# Minibinder variants against a Methylobacterium DUF6883 domain-containing protein

The target was a DUF6883 domain-containing protein from Methylobacterium.

Target sequence: MTDDVEAIVWTVAWPKIVSYLLNPAHTDGASKARYLMAFGYVAAEPERLAGDLVKHAVDHWPGRAVVLPLGLPRRVFEGPVEAPDRRFMSLRSVWEVTSDTQLRFLTAYPWKS

Starting binder sequence: GIDLDNYEFLITVRRKPPPEAGPYGFLITPTLVPNPYAERERRLEQAPEDEDRRVERALRELERQ

Folding the sequences together gives this model.
């Protein structure tokens, strides 16, 4: 995979944000939604979280390249990112390497190293 | 209306040109486009916690080495 963040296309699926990460009614995702919304994210502006997930990866580039038993290679990023309320979230984010120049968002959760 | 469940944010990063002698940063530009993986991801949406847990478990196992 390229080491040039400006050459990378990052993708985040719409329902991953709106139906899961920012959906406090989701059975399995409610705690993630409460955490993120406490930092100022709102489902009405999902592009902000999508952009900040990319900012998190860029701020902690190159992260850690990980090969898991199933699926495509992953990149794991760990560290703080500034949220809409100006505080810093400590996150781990996991991205799938879909090509030499493309990363697709898989998941993120609170994480302190 | 349009069914955004088949859409994704496509995001690019560009290094901002400096304001004259000011600090540097990145411009991060999300654009909403059709998602070519929507059918695969629709199956995963039925169990999004399952994918999260699978990935987290696999990472924990790797970190135990």
């Amino acid at each position: 995979m390229t080491d040039d963040v400006e050459a990378i296309v990052w993708t985040v699926a719409w329902p991953k944000i709106v139906s899961y990460l920012l959906n406090p009614a989701h059975t399995d995702g409610a705690s993630k939604a409460r955490y993120l919304m406490a930092f100022g994210y709102v489902a009405a502006e999902p592009e902000r979280l999508a952009g900040d997930l990319v900012k998190h990866a860029v701020d902690h580039w190159p992260g850690r390249a990980v090969v898991l038993p199933l699926g495509l290679p992953r990149r794991v990023f760990e560290g703080p990112v500034e949220a809409p309320d100006r505080r810093f979230m400590s996150l781990r984010s996991v991205w799938e390497v879909t090509s030499d120049t493309q990363l697709r968002f898989l998941t993120a959760y609170p994480w302190k190293s | 209306g349009i069914d955004l469940d088949n859409y994704e944010f496509l995001i690019t990063v560009r290094r901002k040109p400096p304001p004259e002698a000011g600090p540097y940063g990145f411009l991060i530009t999300p654009t909403l486009v059709p998602n070519p993986y929507a059918e695969r991801e629709r199956r995963l949406e039925q169990a999004p916690e399952d994918e999260d847990r699978r990935v987290e478990r696999a990472l924990r196992e790797l970190e135990r080495q």

All structures and binding effects described here were computed, and none was measured.

## 1. E8W, F9V and I11W

Together, E8W, F9V and I11W were predicted to weaken binding greatly. The binder's first strand slid two residues along its partner in the target. Binder W11 took over F9's backbone hydrogen bond to target V12 and its pocket among W14, I17, P46, E47 and A50. Binder V9 paired with target W14, and position 8 moved from target T11 to A13 and P15. Relocating the aromatic side chain may have encouraged this slip, though no single mutation could be blamed. The starting design remained the current lead.

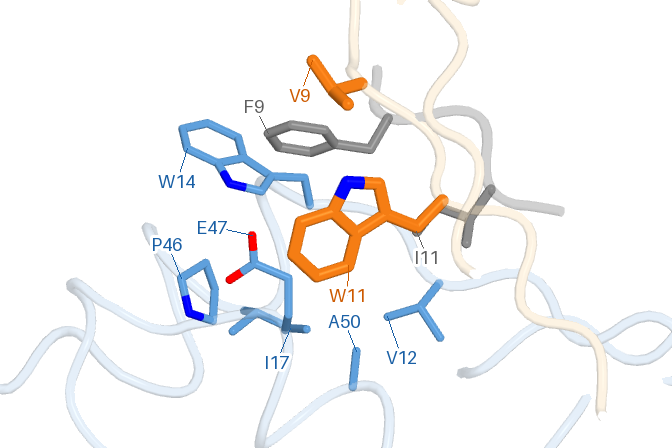
I11W and F9V with the old binder laid onto the new pose, showing old side chains in gray, new ones in orange and target V12, W14, I17, P46, E47 and A50 in blue. Only one of the repeated predictions is pictured each time, with dashes for its possible hydrogen bonds; only those that persist from model to model count as bonds in the text.

## 2. E63R

E63R left predicted binding about the same and was not kept. In the binder's second helix, E63 had formed salt bridges with target R64 and R92 while lying near the like-charged E78. Arginine found no lasting partner, but binder E56 gained a salt bridge to target R92, which may have offset the loss.

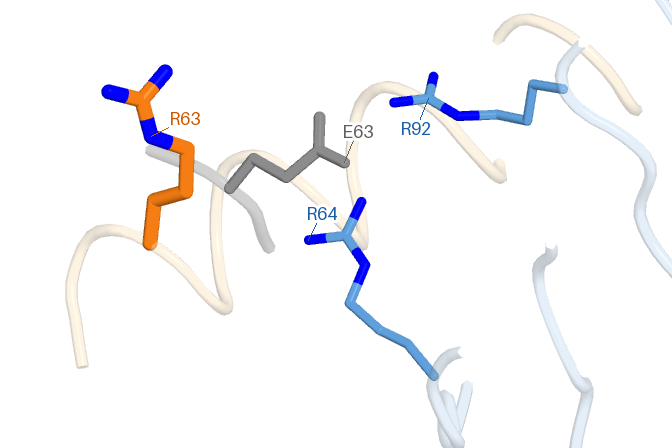
E63R beside target R64 and R92.

## 3. E63S

With E63S, the modelled interaction was essentially unchanged, and the current lead stood. Serine also gave up the salt bridges to target R64 and R92, and binder E56 again engaged target R92. Since acidic, basic and small polar residues fared alike, position 63 appeared to contribute little overall.

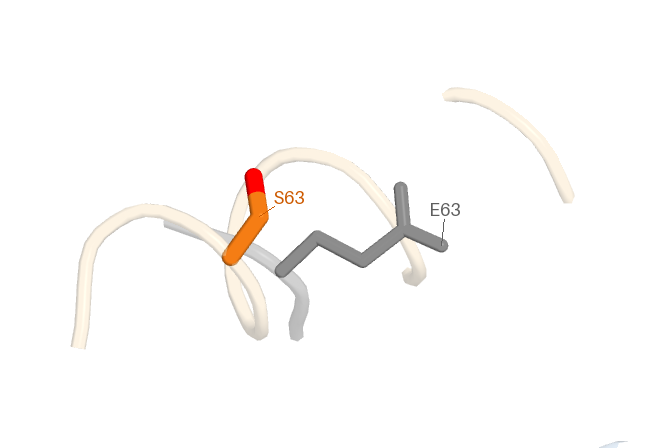
E63S, with the old binder laid onto the new pose.

## 4. P48V

The P48V variant was predicted to bind about as tightly as the current lead and was set aside. Proline, in the loop between the binder's helices, had rested against target Y20, whereas valine only grazed target K16. Nearby, binder D52 switched its salt bridge from target K32 to K16, plausibly an even trade.

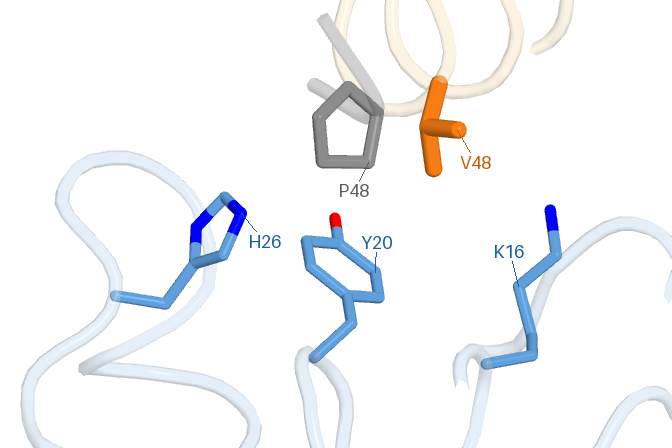
P48V near target K16, Y20 and H26.

## 5. E41N, E49S and E56K

Combining E41N, E49S and E56K made no appreciable difference to predicted binding, and none was retained. In the binder's first helix, position 41 lost its salt bridge to target R104, while binder E45 gained one to target K16, perhaps in compensation. Binder S49 in the loop still contacted target D28, and binder K56 in the second helix still lay against target Y109 despite its reversed charge.

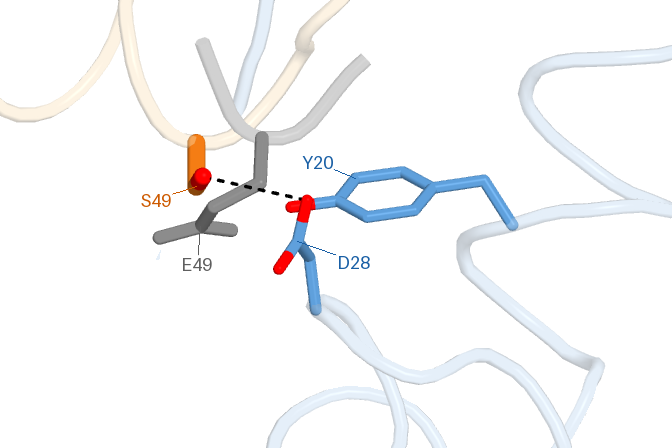
E49S with target Y20 and D28.

## 6. D52S

D52S was predicted to strengthen binding, and this variant became the current lead. Near the start of the binder's second helix, aspartate had hydrogen-bonded to target Y20 and T107 and formed a salt bridge with K32. Serine stayed against target Y20 but hydrogen-bonded to K16 and the backbone of L106.

Farther along, binder E56 gained a hydrogen bond to target T107, and binder L59 reached target V94. A small hydroxyl is less costly to bury than a carboxylate and can donate to a backbone carbonyl, so serine may have let the helix settle more snugly.

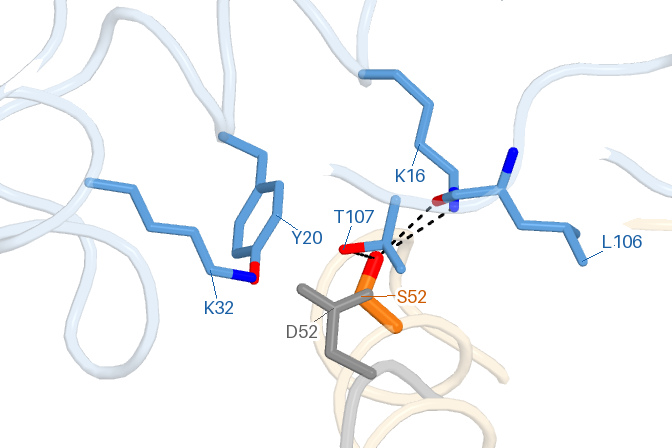
D52S among target K16, Y20, K32, L106 and T107.

## 7. E49Q

Predicted binding held steady with E49Q, which was not carried forward. In the binder's loop, glutamine preserved glutamate's contacts with target Y20, H26 and D28, including the hydrogen bond to H26. It also removed a negative charge beside target D28, so that repulsion had probably cost little.

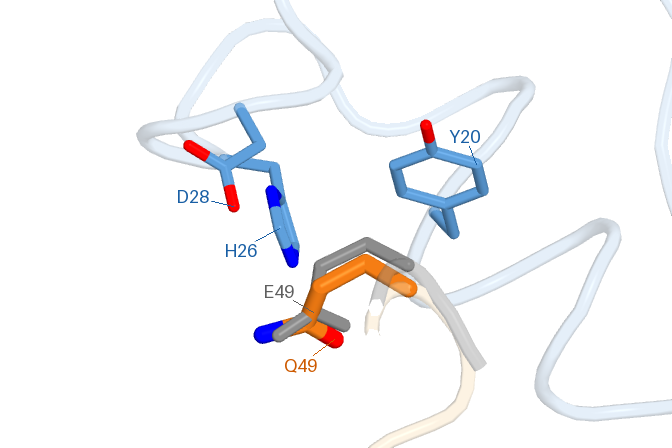
E49Q against target Y20, H26 and D28.

## 8. P48N

P48N was predicted neither to strengthen nor to weaken binding, and proline stayed. In the current lead, this loop residue touched target P15 and K16. Asparagine made no persistent contact, and neighbouring binder E49 lost its packing against target Y20 and H26 while moving away from D28. As with valine, the contacts at position 48 seemed dispensable.

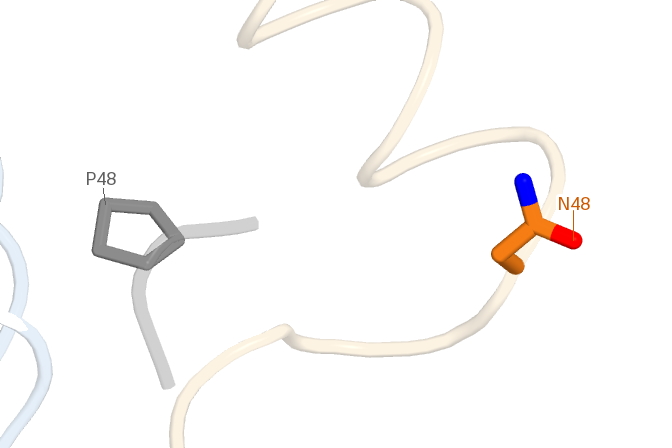
P48N, with the old binder superimposed on the new pose.

## 9. I11T

The modelled interaction was about as strong with I11T, so the current lead was unchanged. Threonine maintained the first strand's backbone hydrogen bond to target W10 and its contact with V54, but no longer packed against W10 or A50. Both threonine and isoleucine are beta-branched and suit strands, which may explain why the smaller residue was tolerated.

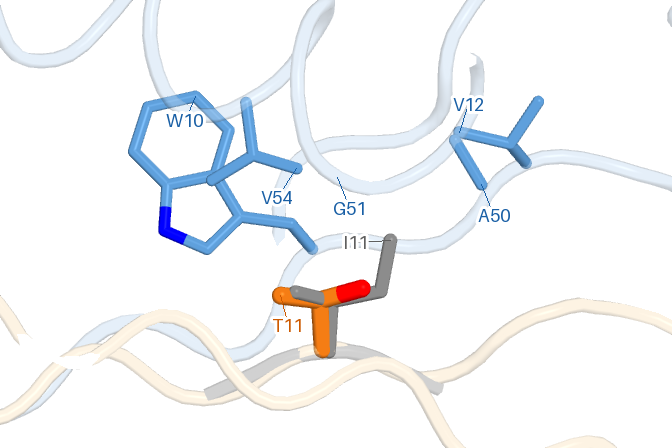
I11T with target W10, V12, A50, G51 and V54.

## 10. D5N, R53E and A58E

The variant carrying D5N, R53E and A58E was predicted to bind more tightly, and all three mutations entered the current lead. In the binder's second helix, R53 had formed a salt bridge with target D28. Glutamate still touched that residue but paired with target K32 and hydrogen-bonded to Y20. Binder position 58 exchanged alanine's contact with target L68 for a salt bridge to R74.

Binder loop residue 5 only skimmed target W14, P15 and S19, before and after. The new charge pairs offered a plausible explanation, but the gain could not be assigned to any one mutation.

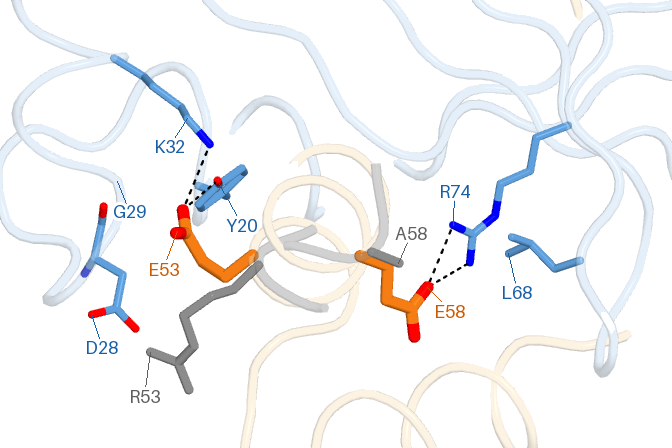
R53E and A58E with target Y20, D28, G29, K32, L68 and R74.

## 11. E53A

E53A had little effect on predicted binding, and glutamate was retained. Alanine lost the hydrogen bond to target Y20 and the salt bridge to K32, while binder loop residues P48 and E49 gained contacts around target P15, K16 and Y20. Either the loop compensated, or the polar contacts of binder E53 were not essential to the preceding gain.

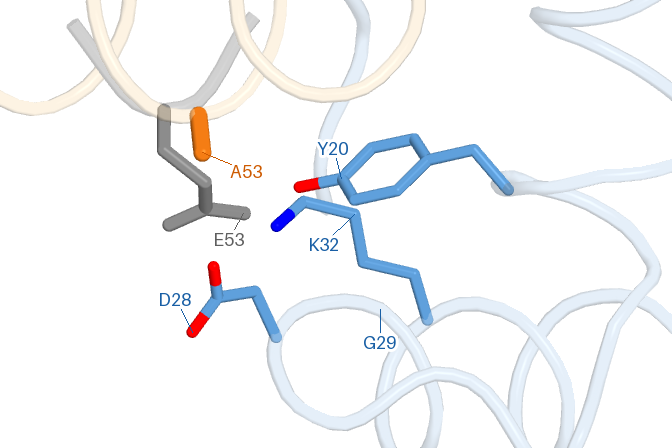
E53A near target Y20, D28, G29 and K32.

## 12. D50P

The modelled interaction got stronger with D50P, which joined the current lead. Just before the binder's second helix, aspartate had only brushed target Y20 and H26, whereas proline sat against target D28. In the first helix, binder E41 and E45 gained packing against target R104 and K16, respectively. Proline restricts the backbone and may have held the connecting loop in a favorable shape. Removing a negative charge near target D28 could also have helped.

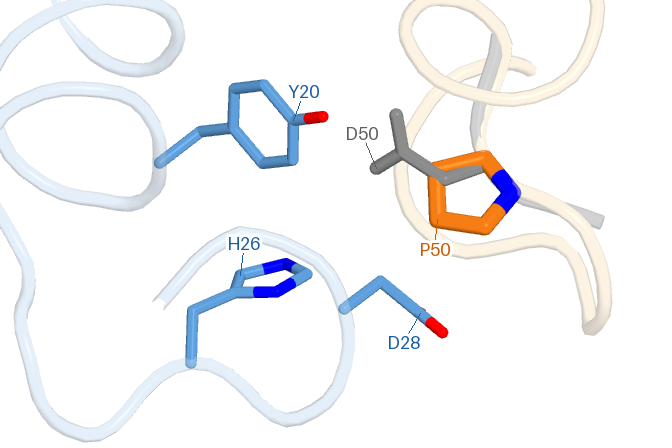
D50P beside target Y20, H26 and D28.

## 13. V55Y

V55Y was predicted to weaken binding and was dropped. From the binder's second helix, valine had nestled among target R74, V94, L106 and T107. Tyrosine added a hydrogen bond to target R74 and still touched L106, but lost V94 and T107. Binder E51 also lost contact with target L106. The ring was probably too large for a patch that a compact hydrophobic residue fitted well.

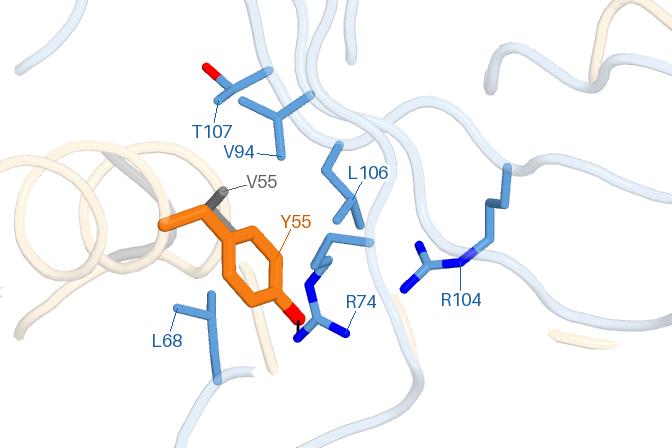
V55Y among target L68, R74, V94, R104, L106 and T107.

## 14. I11W, R15H and I28Y

With I11W, R15H and I28Y, the design was predicted to bind more weakly, leaving the current lead in place. In the binder's first strand, W11 kept its backbone pairing with target W10 and added contact with G51, while binder H15 still hydrogen-bonded to target E6.

In the second strand, binder I28 had lain across target G51, V54 and K55, but tyrosine had no stable contact. Binder F26 also lost target V5. Two larger rings may have crowded the same face of the target helix, although their effects were not separated here.

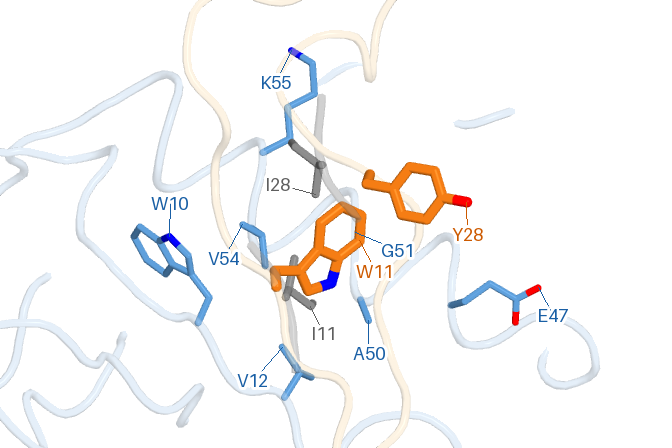
I11W and I28Y with target W10, V12, E47, A50, G51, V54 and K55.

## 15. E45Y

E45Y made the modelled interaction weaker and was not adopted. Glutamate in the binder's first helix had both packed against target K16 and formed a salt bridge with it, while tyrosine touched target P15 instead. Binder S52 also lost its hydrogen bonds to target K16 and T107. An acidic residue here appeared to support a polar network around the lysine that a neutral ring could not maintain.

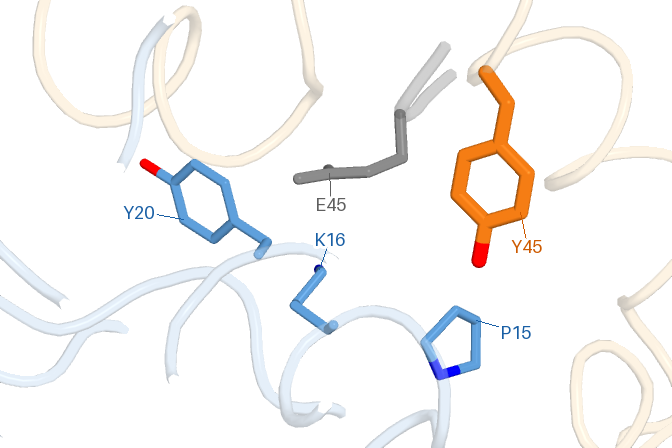
E45Y near target P15, K16 and Y20.

## 16. Y24N

No clear change in binding was predicted for Y24N, and it was left out. This binder loop tyrosine had no consistent contact with the target, and asparagine came only marginally within reach of target K55. The position seemed to lie outside the working interface.

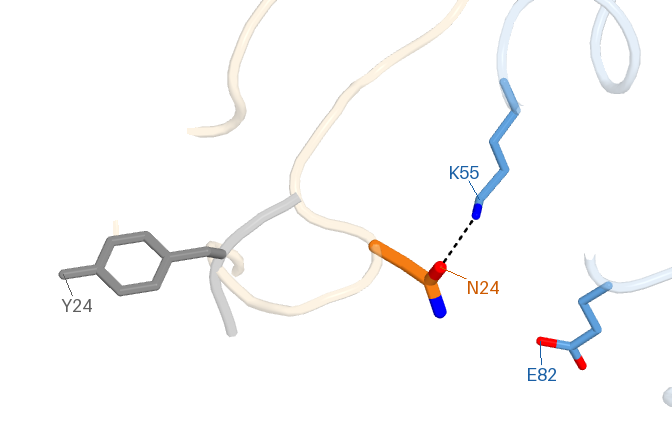
Y24N with target K55 and E82, the old binder overlaid on the new pose.

## 17. L4I

The L4I variant was predicted to bind much like the current lead and did not replace it. In the binder's N-terminal loop, isoleucine kept leucine's contact with target W14 and extended to P15 and V18. Elsewhere, binder P50 lost target D28, and binder S52 lost its hydrogen bond to target K16. The broader hydrophobic contact brought no net benefit.

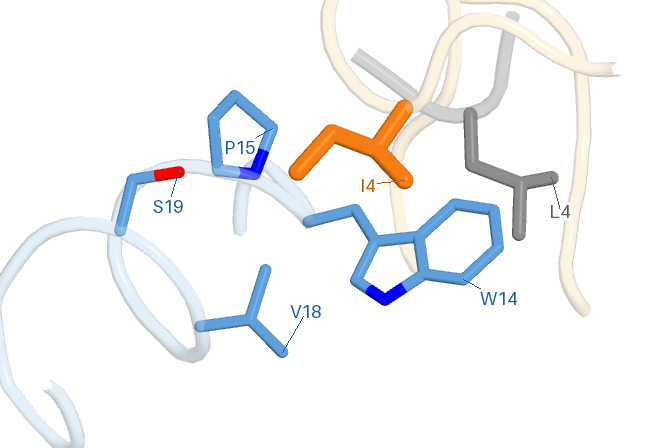
L4I against target W14, P15, V18 and S19.

## 18. I11W

On its own, I11W was predicted to weaken binding, so isoleucine stayed. Tryptophan preserved the backbone bond to target W10 and touched G51 as well as A50 and V54. However, binder R15 lost its backbone hydrogen bond to target E6, and binder F26 lost target V5 and V58, even as binder V13 gained a backbone pairing with target I8.

The bulky ring probably displaced neighbouring parts of the sheet. This fitted the tolerance of threonine and the weaker predicted binding of every variant containing I11W, though this mutation alone did not reproduce the strand slip of variant 1.

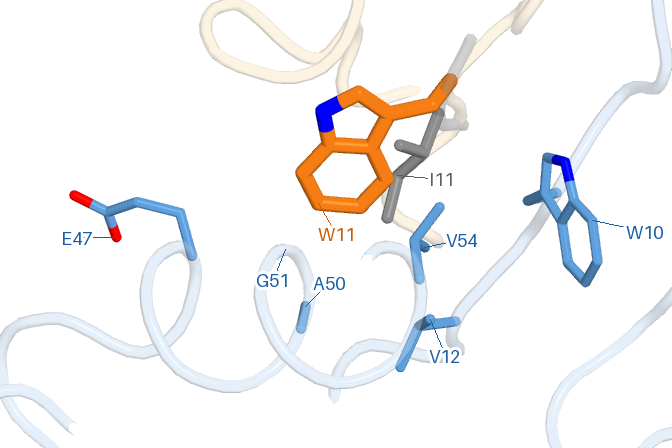
I11W among target W10, V12, E47, A50, G51 and V54.

## 19. F26L, N35H and R40M

The modelled interaction got weaker when F26L, N35H and R40M were combined, and none was kept. In the binder's second strand, L26 retained phenylalanine's contact with target V58 but not V5, and binder I28 lost target V54. Binder position 35 remained at the fringe of target A13, while R40M in the first helix removed a positive charge near target R104.

Reduced hydrophobic packing may have outweighed that relief. Binder S52 also lost hydrogen bonds to target K16 and T107, however, and no variant isolated the cause.

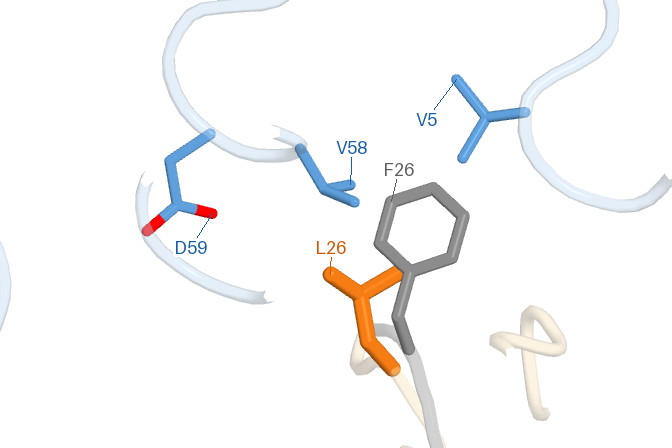
F26L beside target V5, V58 and D59.

## The final design

The best design overall was variant 12, which carried D5N, D50P, D52S, R53E and A58E. It was predicted to bind far more tightly than the starting design, and its interface was modelled with confidence.

Final binder sequence: GIDLNNYEFLITVRRKPPPEAGPYGFLITPTLVPNPYAERERRLEQAPEPESERVERELRELERQ

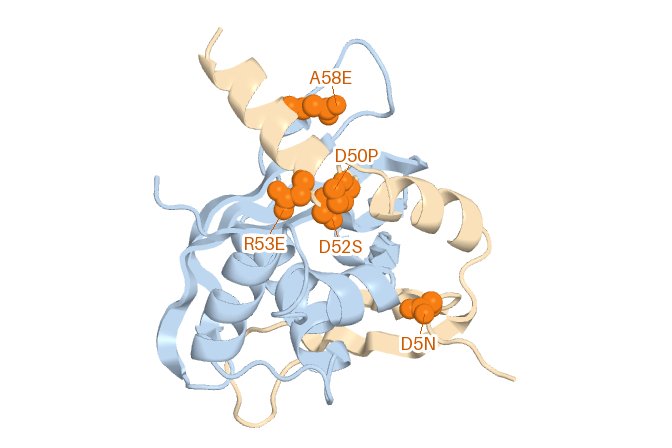
The final complex, with the target in pale blue, the binder in pale orange and side chains that differ from the start as orange spheres.

## What this target wants from a binder

The predictions favored a binder strand paired in register with the target, with binder Y7, F9 and I11 hydrogen-bonded to the backbone of target W14, V12 and W10. Position 11 suited a compact, beta-branched residue. Binder F9, F26 and I28 supplied the surrounding hydrophobic packing and seemed worth preserving, although each was changed only alongside other mutations.

On the helical side, the predictions favored proline at binder position 50, a small hydroxyl at 52, a compact hydrophobic residue at 55 and an acidic residue at 45 facing target K16. Glutamates at binder positions 53 and 58 complemented target K32 and R74, but they arrived together with D5N, and alanine served about as well at 53.

The substitutions tried at binder positions 4, 24, 48, 49 and 63 made little predicted difference. The models argued against large aromatic rings at 11 and 55 and against tyrosine at 45, each of which gained a local contact while disturbing established ones.